Varying a minibinder against a bacterial cAMP-binding domain

The surface this binder covers is mostly helical, a stretch of hydrophobic side chains interspersed with polar ones, bordered by strands that carry positive charges. It belongs to a Bacteroidota cAMP-binding domain, of the kind found in CRP and in the regulatory subunits of cAMP-dependent protein kinases.

Target sequence: MRIIDYLKSLYPINDEVEFFFAKMAETKSYSKGEIIFSPDSYLRHVYFIESGFTRIYYNKGDRDVTHYFFGPDTFGTGIESLFYQKPSVFGFQALSDTVVMAIPFLAIKELAETNITMNHIIQKILLDSLISFSRRFYNMQFETASERYQSLMLENPALFQQATLGHIASYLGVSQQTLSVIRGLK

The minibinder has 66 residues and two helices, the second of which makes most of the contact.

Starting design: MEEAMRIVRHAERDLEGIKQPIKELSGNEDYEGEDDVYESMLYDMEGLLAFLLVFLKNQQQQEQQQ

Here is the predicted structure of the unmutated complex.
């Protein structure tokens, strides 16, 4: 959905917040496979996904590891790069034709210092992200590979048309061979 | 404010609880990856918590000015 409609679904927004996004957000389009930002980039923006599917990834030696998948109505960025002003450990890649709203982080931060509504919206988004990451950590620690696969299928069924087996396998912490076996049991 | 701070303290406790099991995560036999995945997840969660604290501080300051 459009970013304004999404934000209104979370919290009553005022005219100042609505005007801010109309002025400061920039629509960008990416084709399947395009890199939105690469590892070691200095980041200045957060990205809201209006349509399409993406992943956050990193490289370890010659391994490409999927850290997270992000679909419509989510925010993606390199959190530590924005906070500590360091090159990002992560890259961000479109897995399908994708439309994002890119928003300057410093502008968000400045508005939130004087607009309590914007501040509350950002808190909710960050808190929901923290809960989601905590759940992923629990799943990696305590669930079987089949359970992790089932959870991903329930949360993001469309993702299996967009991501490669390699992307999915690295996200689930299994080999592609193990993933093929798990999918065959279904 | 009080509810938001309660949620943050709960998230902080959850994060600390996750840090302790990281040293034991390689024991999951149904996980074929390497420990770098757990380290990257912890790194990302620490950044999220740090950002959340910034915005909670903004709210506290805004409430003190009223």
């Amino acid at each position: 959905m459009r970013i304004i409609d999404y934000l209104k679904s979370l919290y009553p927004i005022n005219d100042e917040v609505e005007f801010f996004f109309a002025k400061m957000a920039e629509t960008k389009s990416y084709s399947k496979g395009e890199i939105i930002f690469s590892p070691d980039s200095y980041l200045r923006h957060v990205y809201f996904i209006e349509s399409g599917f993406t992943r956050i990834y990193y490289n370890k030696g010659d391994r490409d590891v999927t850290h997270y998948f992000f679909g419509p109505d989510t925010f993606g960025t390199g959190i530590e790069s924005l906070f500590y002003q360091k090159p990002s450990v992560f890259g961000f890649q479109a897995l399908s034709d994708t439309v994002v709203m890119a928003i300057p982080f410093l502008a968000i931060k400045e508005l939130a210092e004087t607009n309590i509504t914007m501040n509350h919206i950002i808190q909710k988004i960050l808190l929901d992200s923290l809960i989601s990451f905590s759940r992923r950590f629990y799943n990696m620690q305590f669930e079987t590979a089949s359970e992790r696969y089932q959870s991903l299928m329930l949360e993001n069924p469309a993702l299996f048309q967009q991501a490669t087996l390699g992307h999915i396998a690295s996200y689930l912490g299994v080999s592609q061979q193990t993933l093929s076996v798990i999918r065959g049991l279904k | 404010m009080e509810e938001a701070m309660r949620i943050v303290r709960h998230a902080e406790r959850d994060l600390e609880g996750i840090k302790q099991p990281i040293k034991e995560l390689s024991g999951n036999e149904d996980y074929e990856g390497e420990d770098d995945v757990y380290e990257s997840m912890l790194y990302d969660m620490e950044g999220l918590l740090a950002f959340l604290l910034v915005f909670l501080k903004n709210q506290q300051q805004q409430e003190q000015q009223q």

Each trial alters the running best, initially the starting design. All structures and outcomes here are computed predictions, and experiments might show different effects on binding.

Trial 1, Asp36→Asn + Phe55→Gly + Asn58→His, comes out far behind in the prediction. Originally, Asp36 hydrogen-bonds to target Tyr58, Asn58 touches target Glu113, and Phe55 lies against target Ala112, Asn119, Ile122 and Leu126. The variant cannot be placed reliably on the target. Glycine removes packing and tends to weaken helices, making it a plausible but unproven cause.

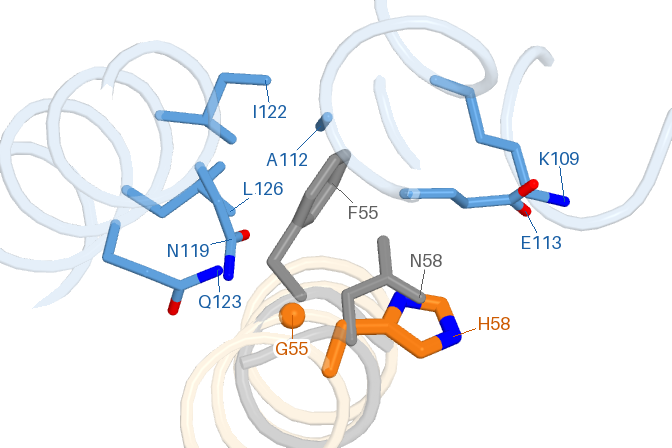
Phe55→Gly + Asn58→His, with old side chains gray, new ones orange, and target residues including Glu113, Asn119 and Leu126 blue. Here and below, any dashes link polar atoms that lie close in one sampled model; some don't hold up in repeat predictions, and the text doesn't count them.

Trial 2, Glu34→Pro + Gly47→His + Asn58→Gln, finishes level with the start, which stays. Position 34 trades a salt bridge with target Arg63 for contact with target Lys60 and Val65. His47 reaches target Ile79, Glu80 and Tyr84, and Gln58 bonds to the backbone of target Ala112. Added contact alone does not guarantee a gain.

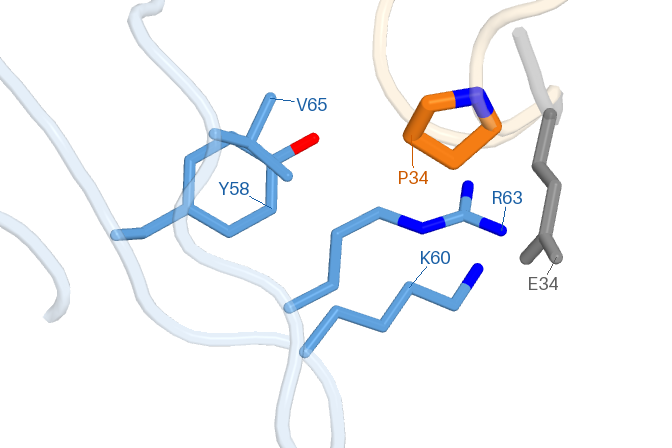
Glu34→Pro beside target Tyr58, Lys60, Arg63 and Val65.

In trial 3, Leu52→Ser leaves the prediction about unchanged and is not kept. Leucine on the second helix rests against target Gln123, Leu126 and Leu127, whereas serine only grazes target Leu126 and Leu130. The large side chain appears dispensable.

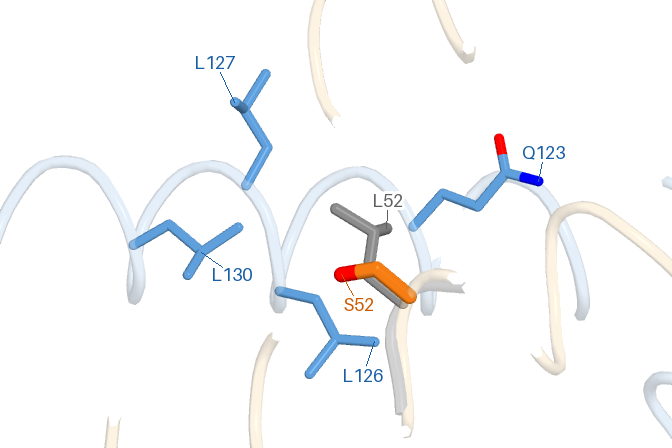
Leu52→Ser near target Gln123, Leu126, Leu127 and Leu130.

Trial 4, Leu52→Ala, comes out ahead in the prediction and becomes the running best. Alanine makes as little contact as serine, while on the first helix Ile7 reaches target Ile131 and Asp14 hydrogen-bonds to target Ser134. A small residue may let that helix settle closer. Serine also gains the Asp14 bond, so alanine's advantage may lie in its nonpolar character and stronger helix preference.

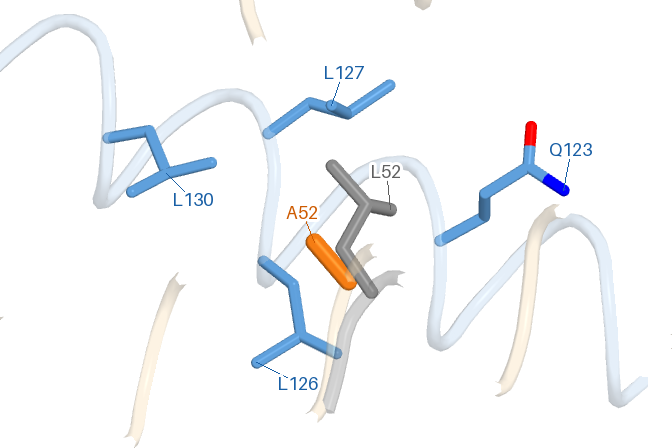
Leu52→Ala near target Gln123, Leu126, Leu127 and Leu130.

With Gln59→Leu, trial 5 falls behind. Near the end of the second helix, glutamine hydrogen-bonds to target Gln123; leucine instead leans on target Ile116, Asn119 and His120. This largely polar patch seems to prefer a hydrogen-bonding partner, and Gln59 stays.

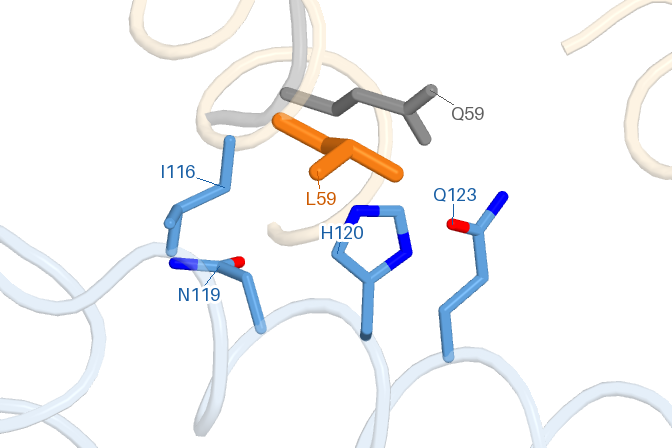
Gln59→Leu among target Ile116, Asn119, His120 and Gln123.

Trial 6, Asp14→Gln + Met41→Leu, comes out behind in the prediction. Gln14 still bonds to target Ser134 but loses the aspartate's contact with target Phe137. Leu41 keeps methionine's target neighbours Phe133, Arg136 and Phe137 and adds His67. These contacts do not reveal which substitution is costly.

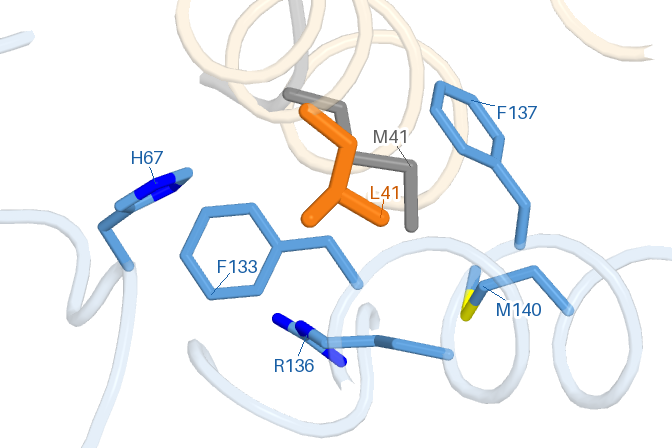
Met41→Leu beside target His67, Phe133, Arg136 and Phe137.

Val37→Pro puts trial 7 behind the running best. Both side chains touch target Met140, but neighbouring binder Asp36 loses its backbone hydrogen bond to target Tyr58 and its salt bridge with target Lys60. Proline's ring constrains the backbone and probably shifts this early part of the second helix.

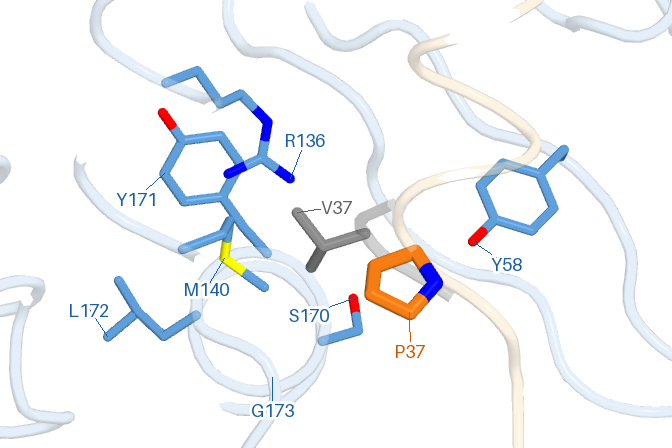
Val37→Pro near target Tyr58, Arg136, Met140 and Gly173.

Trial 8, Phe55→Leu + Gln62→Met, comes out ahead, and both substitutions are carried forward. Leu55 stays against target Asn119, Ile122 and Gln123 while releasing Ala112 and Leu126. Met62 gives up hydrogen bonds to the target backbone and stretches along target Glu113, Thr114, Asn115, Ile116 and Asn119. A flexible nonpolar chain may suit that surface, though neither substitution can take sole credit.

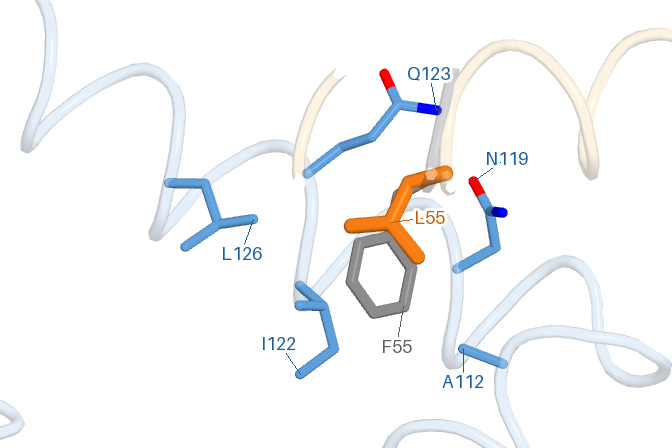
Phe55→Leu among target Ala112, Asn119, Ile122, Gln123 and Leu126.

For trial 9, His10→Tyr + Leu48→Tyr + Leu55→Phe, the prediction lands far behind. His10 only brushes target Ser134, and Tyr10 finds no lasting partner. Tyr48 keeps leucine's target neighbours Ile79, Ser129, Leu130 and Phe133 and adds Leu126, while Phe55 regains target Ala112 and Leu126. Two aromatic rings converging on target Leu126 may crowd the interface, but their effects are not separated.

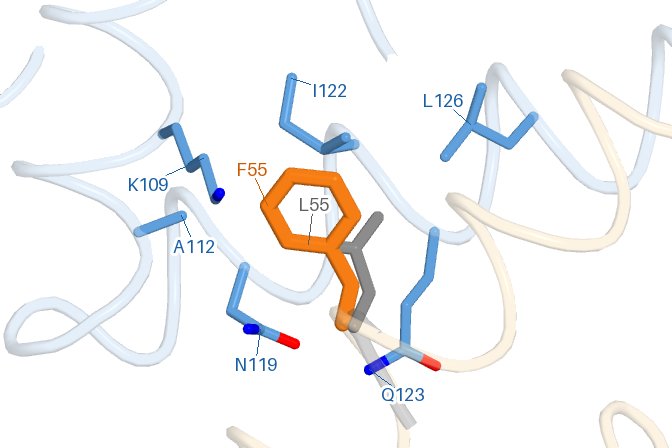
Leu55→Phe among target Lys109, Ala112, Asn119, Ile122 and Leu126.

Trial 10, Pro21→Leu + Leu48→Gln, moves ahead in the prediction and becomes the running best. Proline scarcely reaches target Gln141, whereas leucine lies against both it and target Phe137 and should fit the first helix more comfortably. Gln48 remains beside target Ile79 and Phe133 and hydrogen-bonds to target Ser129. Either substitution could be responsible, but the pair shows that a polar residue with a partner can be accommodated among hydrophobic ones.

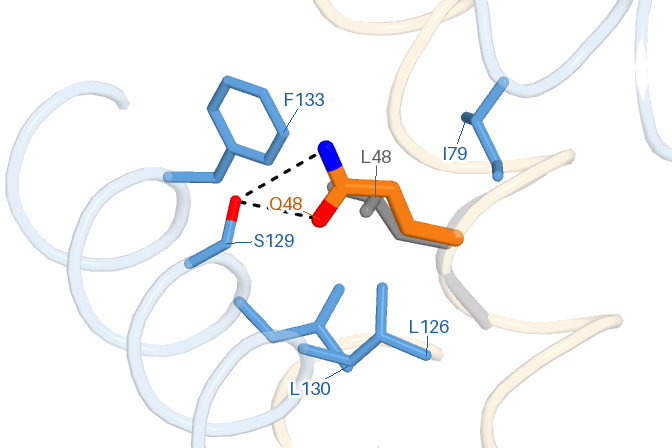
Leu48→Gln among target Ile79, Leu126, Ser129, Leu130 and Phe133.

Asn58→Gln + Met62→Leu makes little difference in trial 11, and neither is kept. Position 58 touches target Glu113 with either amide. Leu62 retains target Glu113, Thr114 and Ile116 but no longer reaches Asn115 or Asn119, suggesting that methionine's extra reach matters little.

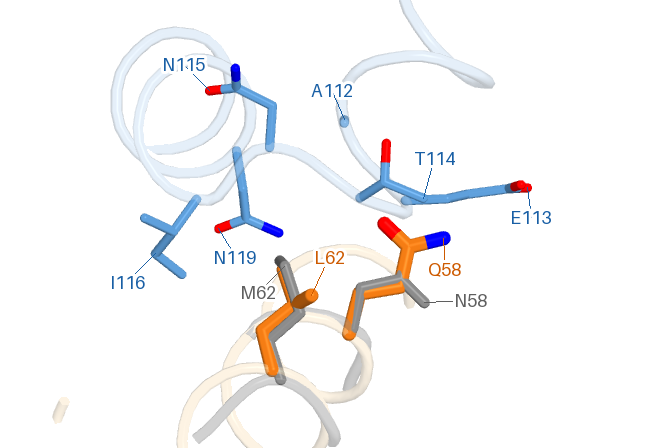
Asn58→Gln + Met62→Leu beside target Glu113, Thr114, Ile116 and Asn119.

Trial 12, Tyr31→Phe + Leu55→Val, ties with the running best, which stands. Neither ring at loop position 31 holds a stable contact with the target. Val55 keeps the backbone hydrogen bond to target Asn119 and the packing against target Asn119, Ile122 and Gln123, so a shorter branched side chain seems sufficient.

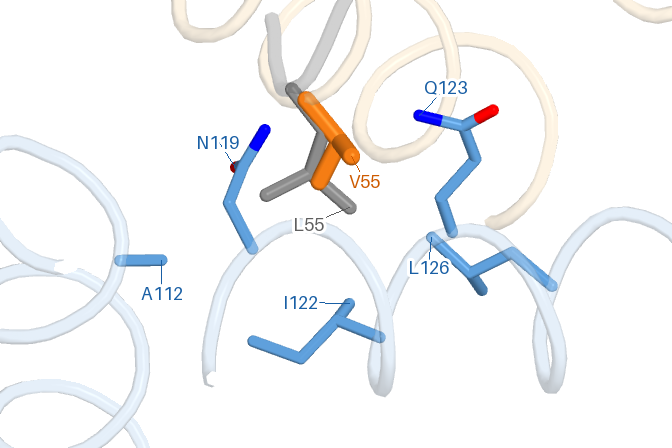
Leu55→Val near target Asn119, Ile122 and Gln123.

In trial 13, Leu21→Asn + Glu32→Asp comes out even and is set aside. Asn21 only skims target Phe137 and Gln141, where leucine packs. At the start of the second helix, Asp32 bonds to target Ser175 and Thr178 much as glutamate does, and adds a backbone bond to target Val174. A loss and a gain may cancel, or both may be minor.

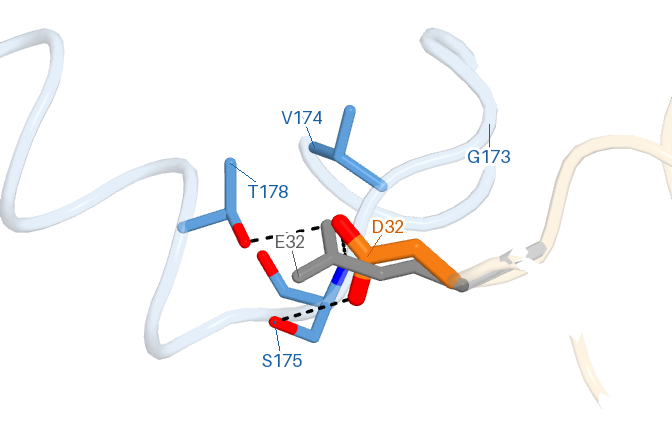
Glu32→Asp beside target Gly173, Val174, Ser175 and Thr178.

Trial 14, Ala11→Ile + Asp35→Val + Met41→Leu, comes out ahead in the prediction, and all three are carried forward. Ile11 offers target Leu130 a larger hydrophobic partner than alanine does. Val35 gives up a salt bridge with target Lys60, and Leu41 adds target Phe133 to its contacts with Arg136 and Phe137. Met41→Leu also appears in the variant that falls behind in trial 6, so the accompanying substitutions or the changed background probably make the difference.

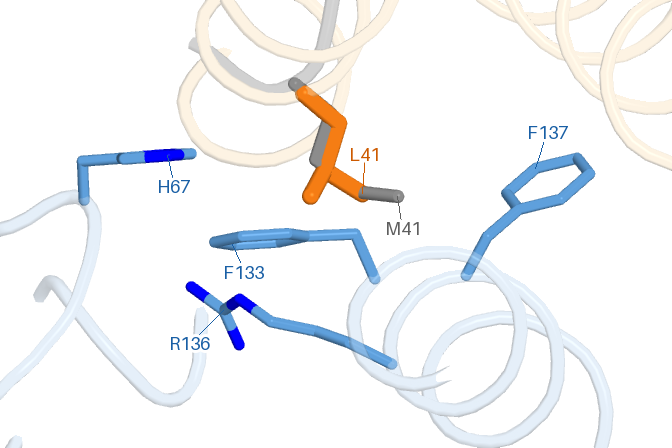
Met41→Leu among target His67, Phe133, Arg136 and Phe137.

Met62→Leu alone, in trial 15, leaves the prediction level, so methionine stays. As in trial 11, leucine keeps target Glu113, Thr114 and Ile116 and loses Asn115 and Asn119. With the substitution isolated, those lost contacts again look dispensable.

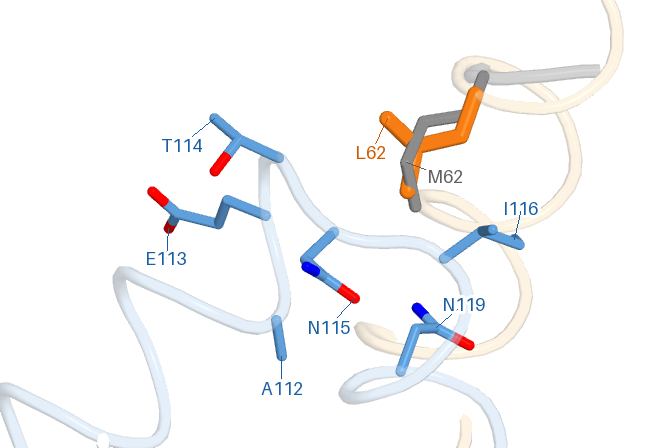
Met62→Leu beside target Glu113, Thr114, Asn115, Ile116 and Asn119.

Trial 16, Val37→Trp + Glu39→Asp + Met45→Val, comes out far behind. Trp37 extends past target Met140 to Arg148, Leu172 and Gly173. The shorter Asp39 loses the salt bridge with target Lys60, and Val45 keeps target Phe133 but loses Leu130. Excess bulk, a missing charge pair and thinner central packing could each contribute.

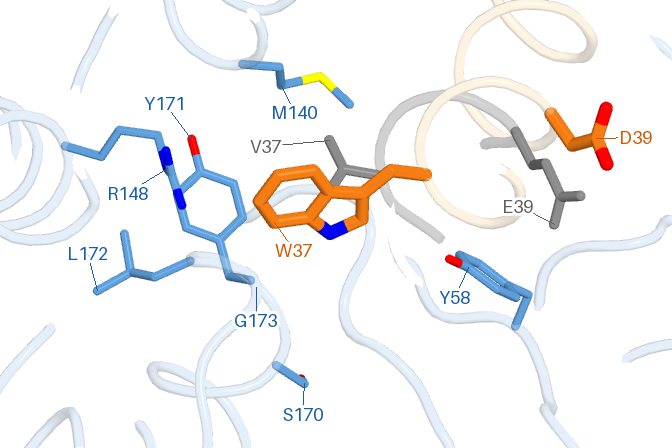
Val37→Trp + Glu39→Asp near target Tyr58, Met140, Arg148 and Leu172.

With Phe51→Ala, trial 17 ranks about level, and phenylalanine is retained. The ring touches target Phe83, Phe105, Lys109, Ile122 and Leu126, while alanine meets only target Ile79 and Phe83. The contacts do not explain why removing so much packing costs so little.

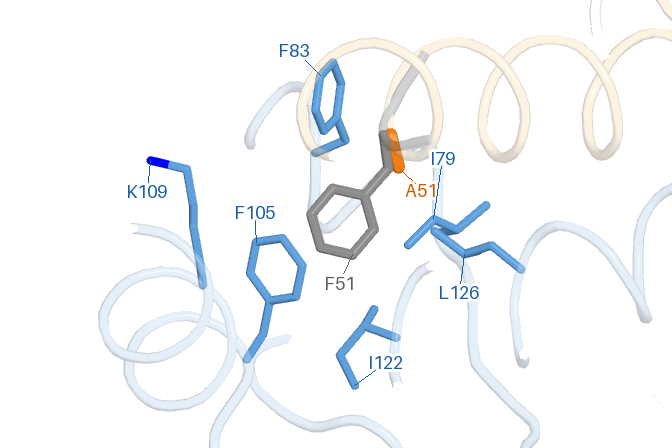
Phe51→Ala among target Ile79, Phe83, Phe105, Ile122 and Leu126.

Trial 18, Leu55→Thr + Gln59→Asp, matches the running best without replacing it. Thr55 still lies against target Ile122 and Gln123 and adds a hydrogen bond to the latter. Asp59 leaves target Ile116 but bonds to target Asn119 and His120 as well as Gln123. Set beside trial 5, this supports the idea that position 59 suits a polar residue.

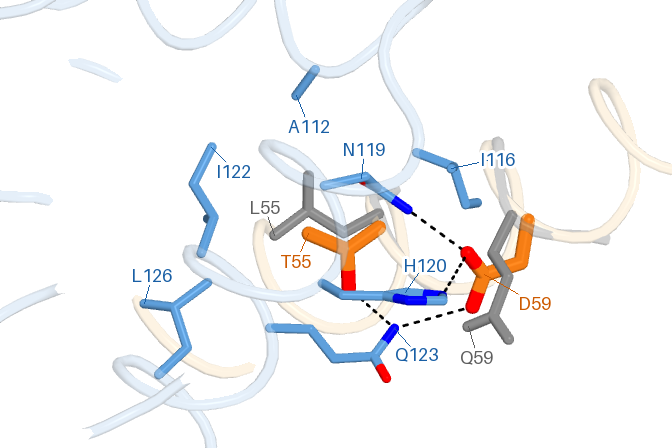
Leu55→Thr + Gln59→Asp near target Asn119, His120, Ile122 and Gln123.

The overall best is the design from trial 14, which comes out far ahead of the start in the prediction and has a confidently modelled interface. It carries Ala11→Ile + Pro21→Leu + Asp35→Val + Met41→Leu + Leu48→Gln + Leu52→Ala + Phe55→Leu + Gln62→Met.

Final design: MEEAMRIVRHIERDLEGIKQLIKELSGNEDYEGEVDVYESLLYDMEGQLAFALVLLKNQQQMEQQQ

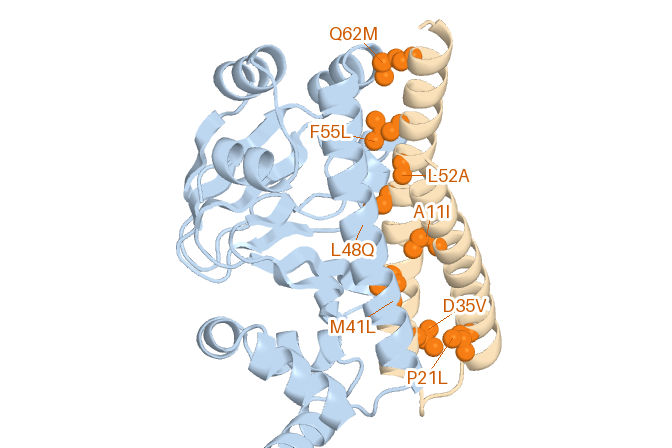
The whole final complex, with the target pale blue, the binder pale orange and side chains that differ from the start as orange spheres.

Against this target, the predictions favor hydrophobic cover for target Leu130, Phe133, Phe137 and Met140, supplied by binder Ile11, Ile18, Leu21, Val37, Tyr38, Leu41 and Met45. Beside this core, they favor a small nonpolar residue at binder position 52, where alanine is the only gain traced to a single substitution, and they accept glutamine at 48 paired with target Ser129. Polar contacts frame the modelled interface: binder Asp14 meets target Ser134, binder Ser40 and Asp44 meet target His67, and binder Glu32, Asp36 and Glu39 face the positive patch of target Lys60 and Arg63.

Toward the binder's far end, the predictions are more permissive. They accept leucine, valine or threonine at 55, methionine or leucine at 62, and even alanine at 51, while favoring a hydrogen-bonding side chain at 59. They disfavor leucine at 59 and proline at 37. Glycine at 55, tyrosine at 48, tryptophan at 37 and shorter side chains at 39 and 45 also warrant caution, although each appears only within a combination that falls far behind.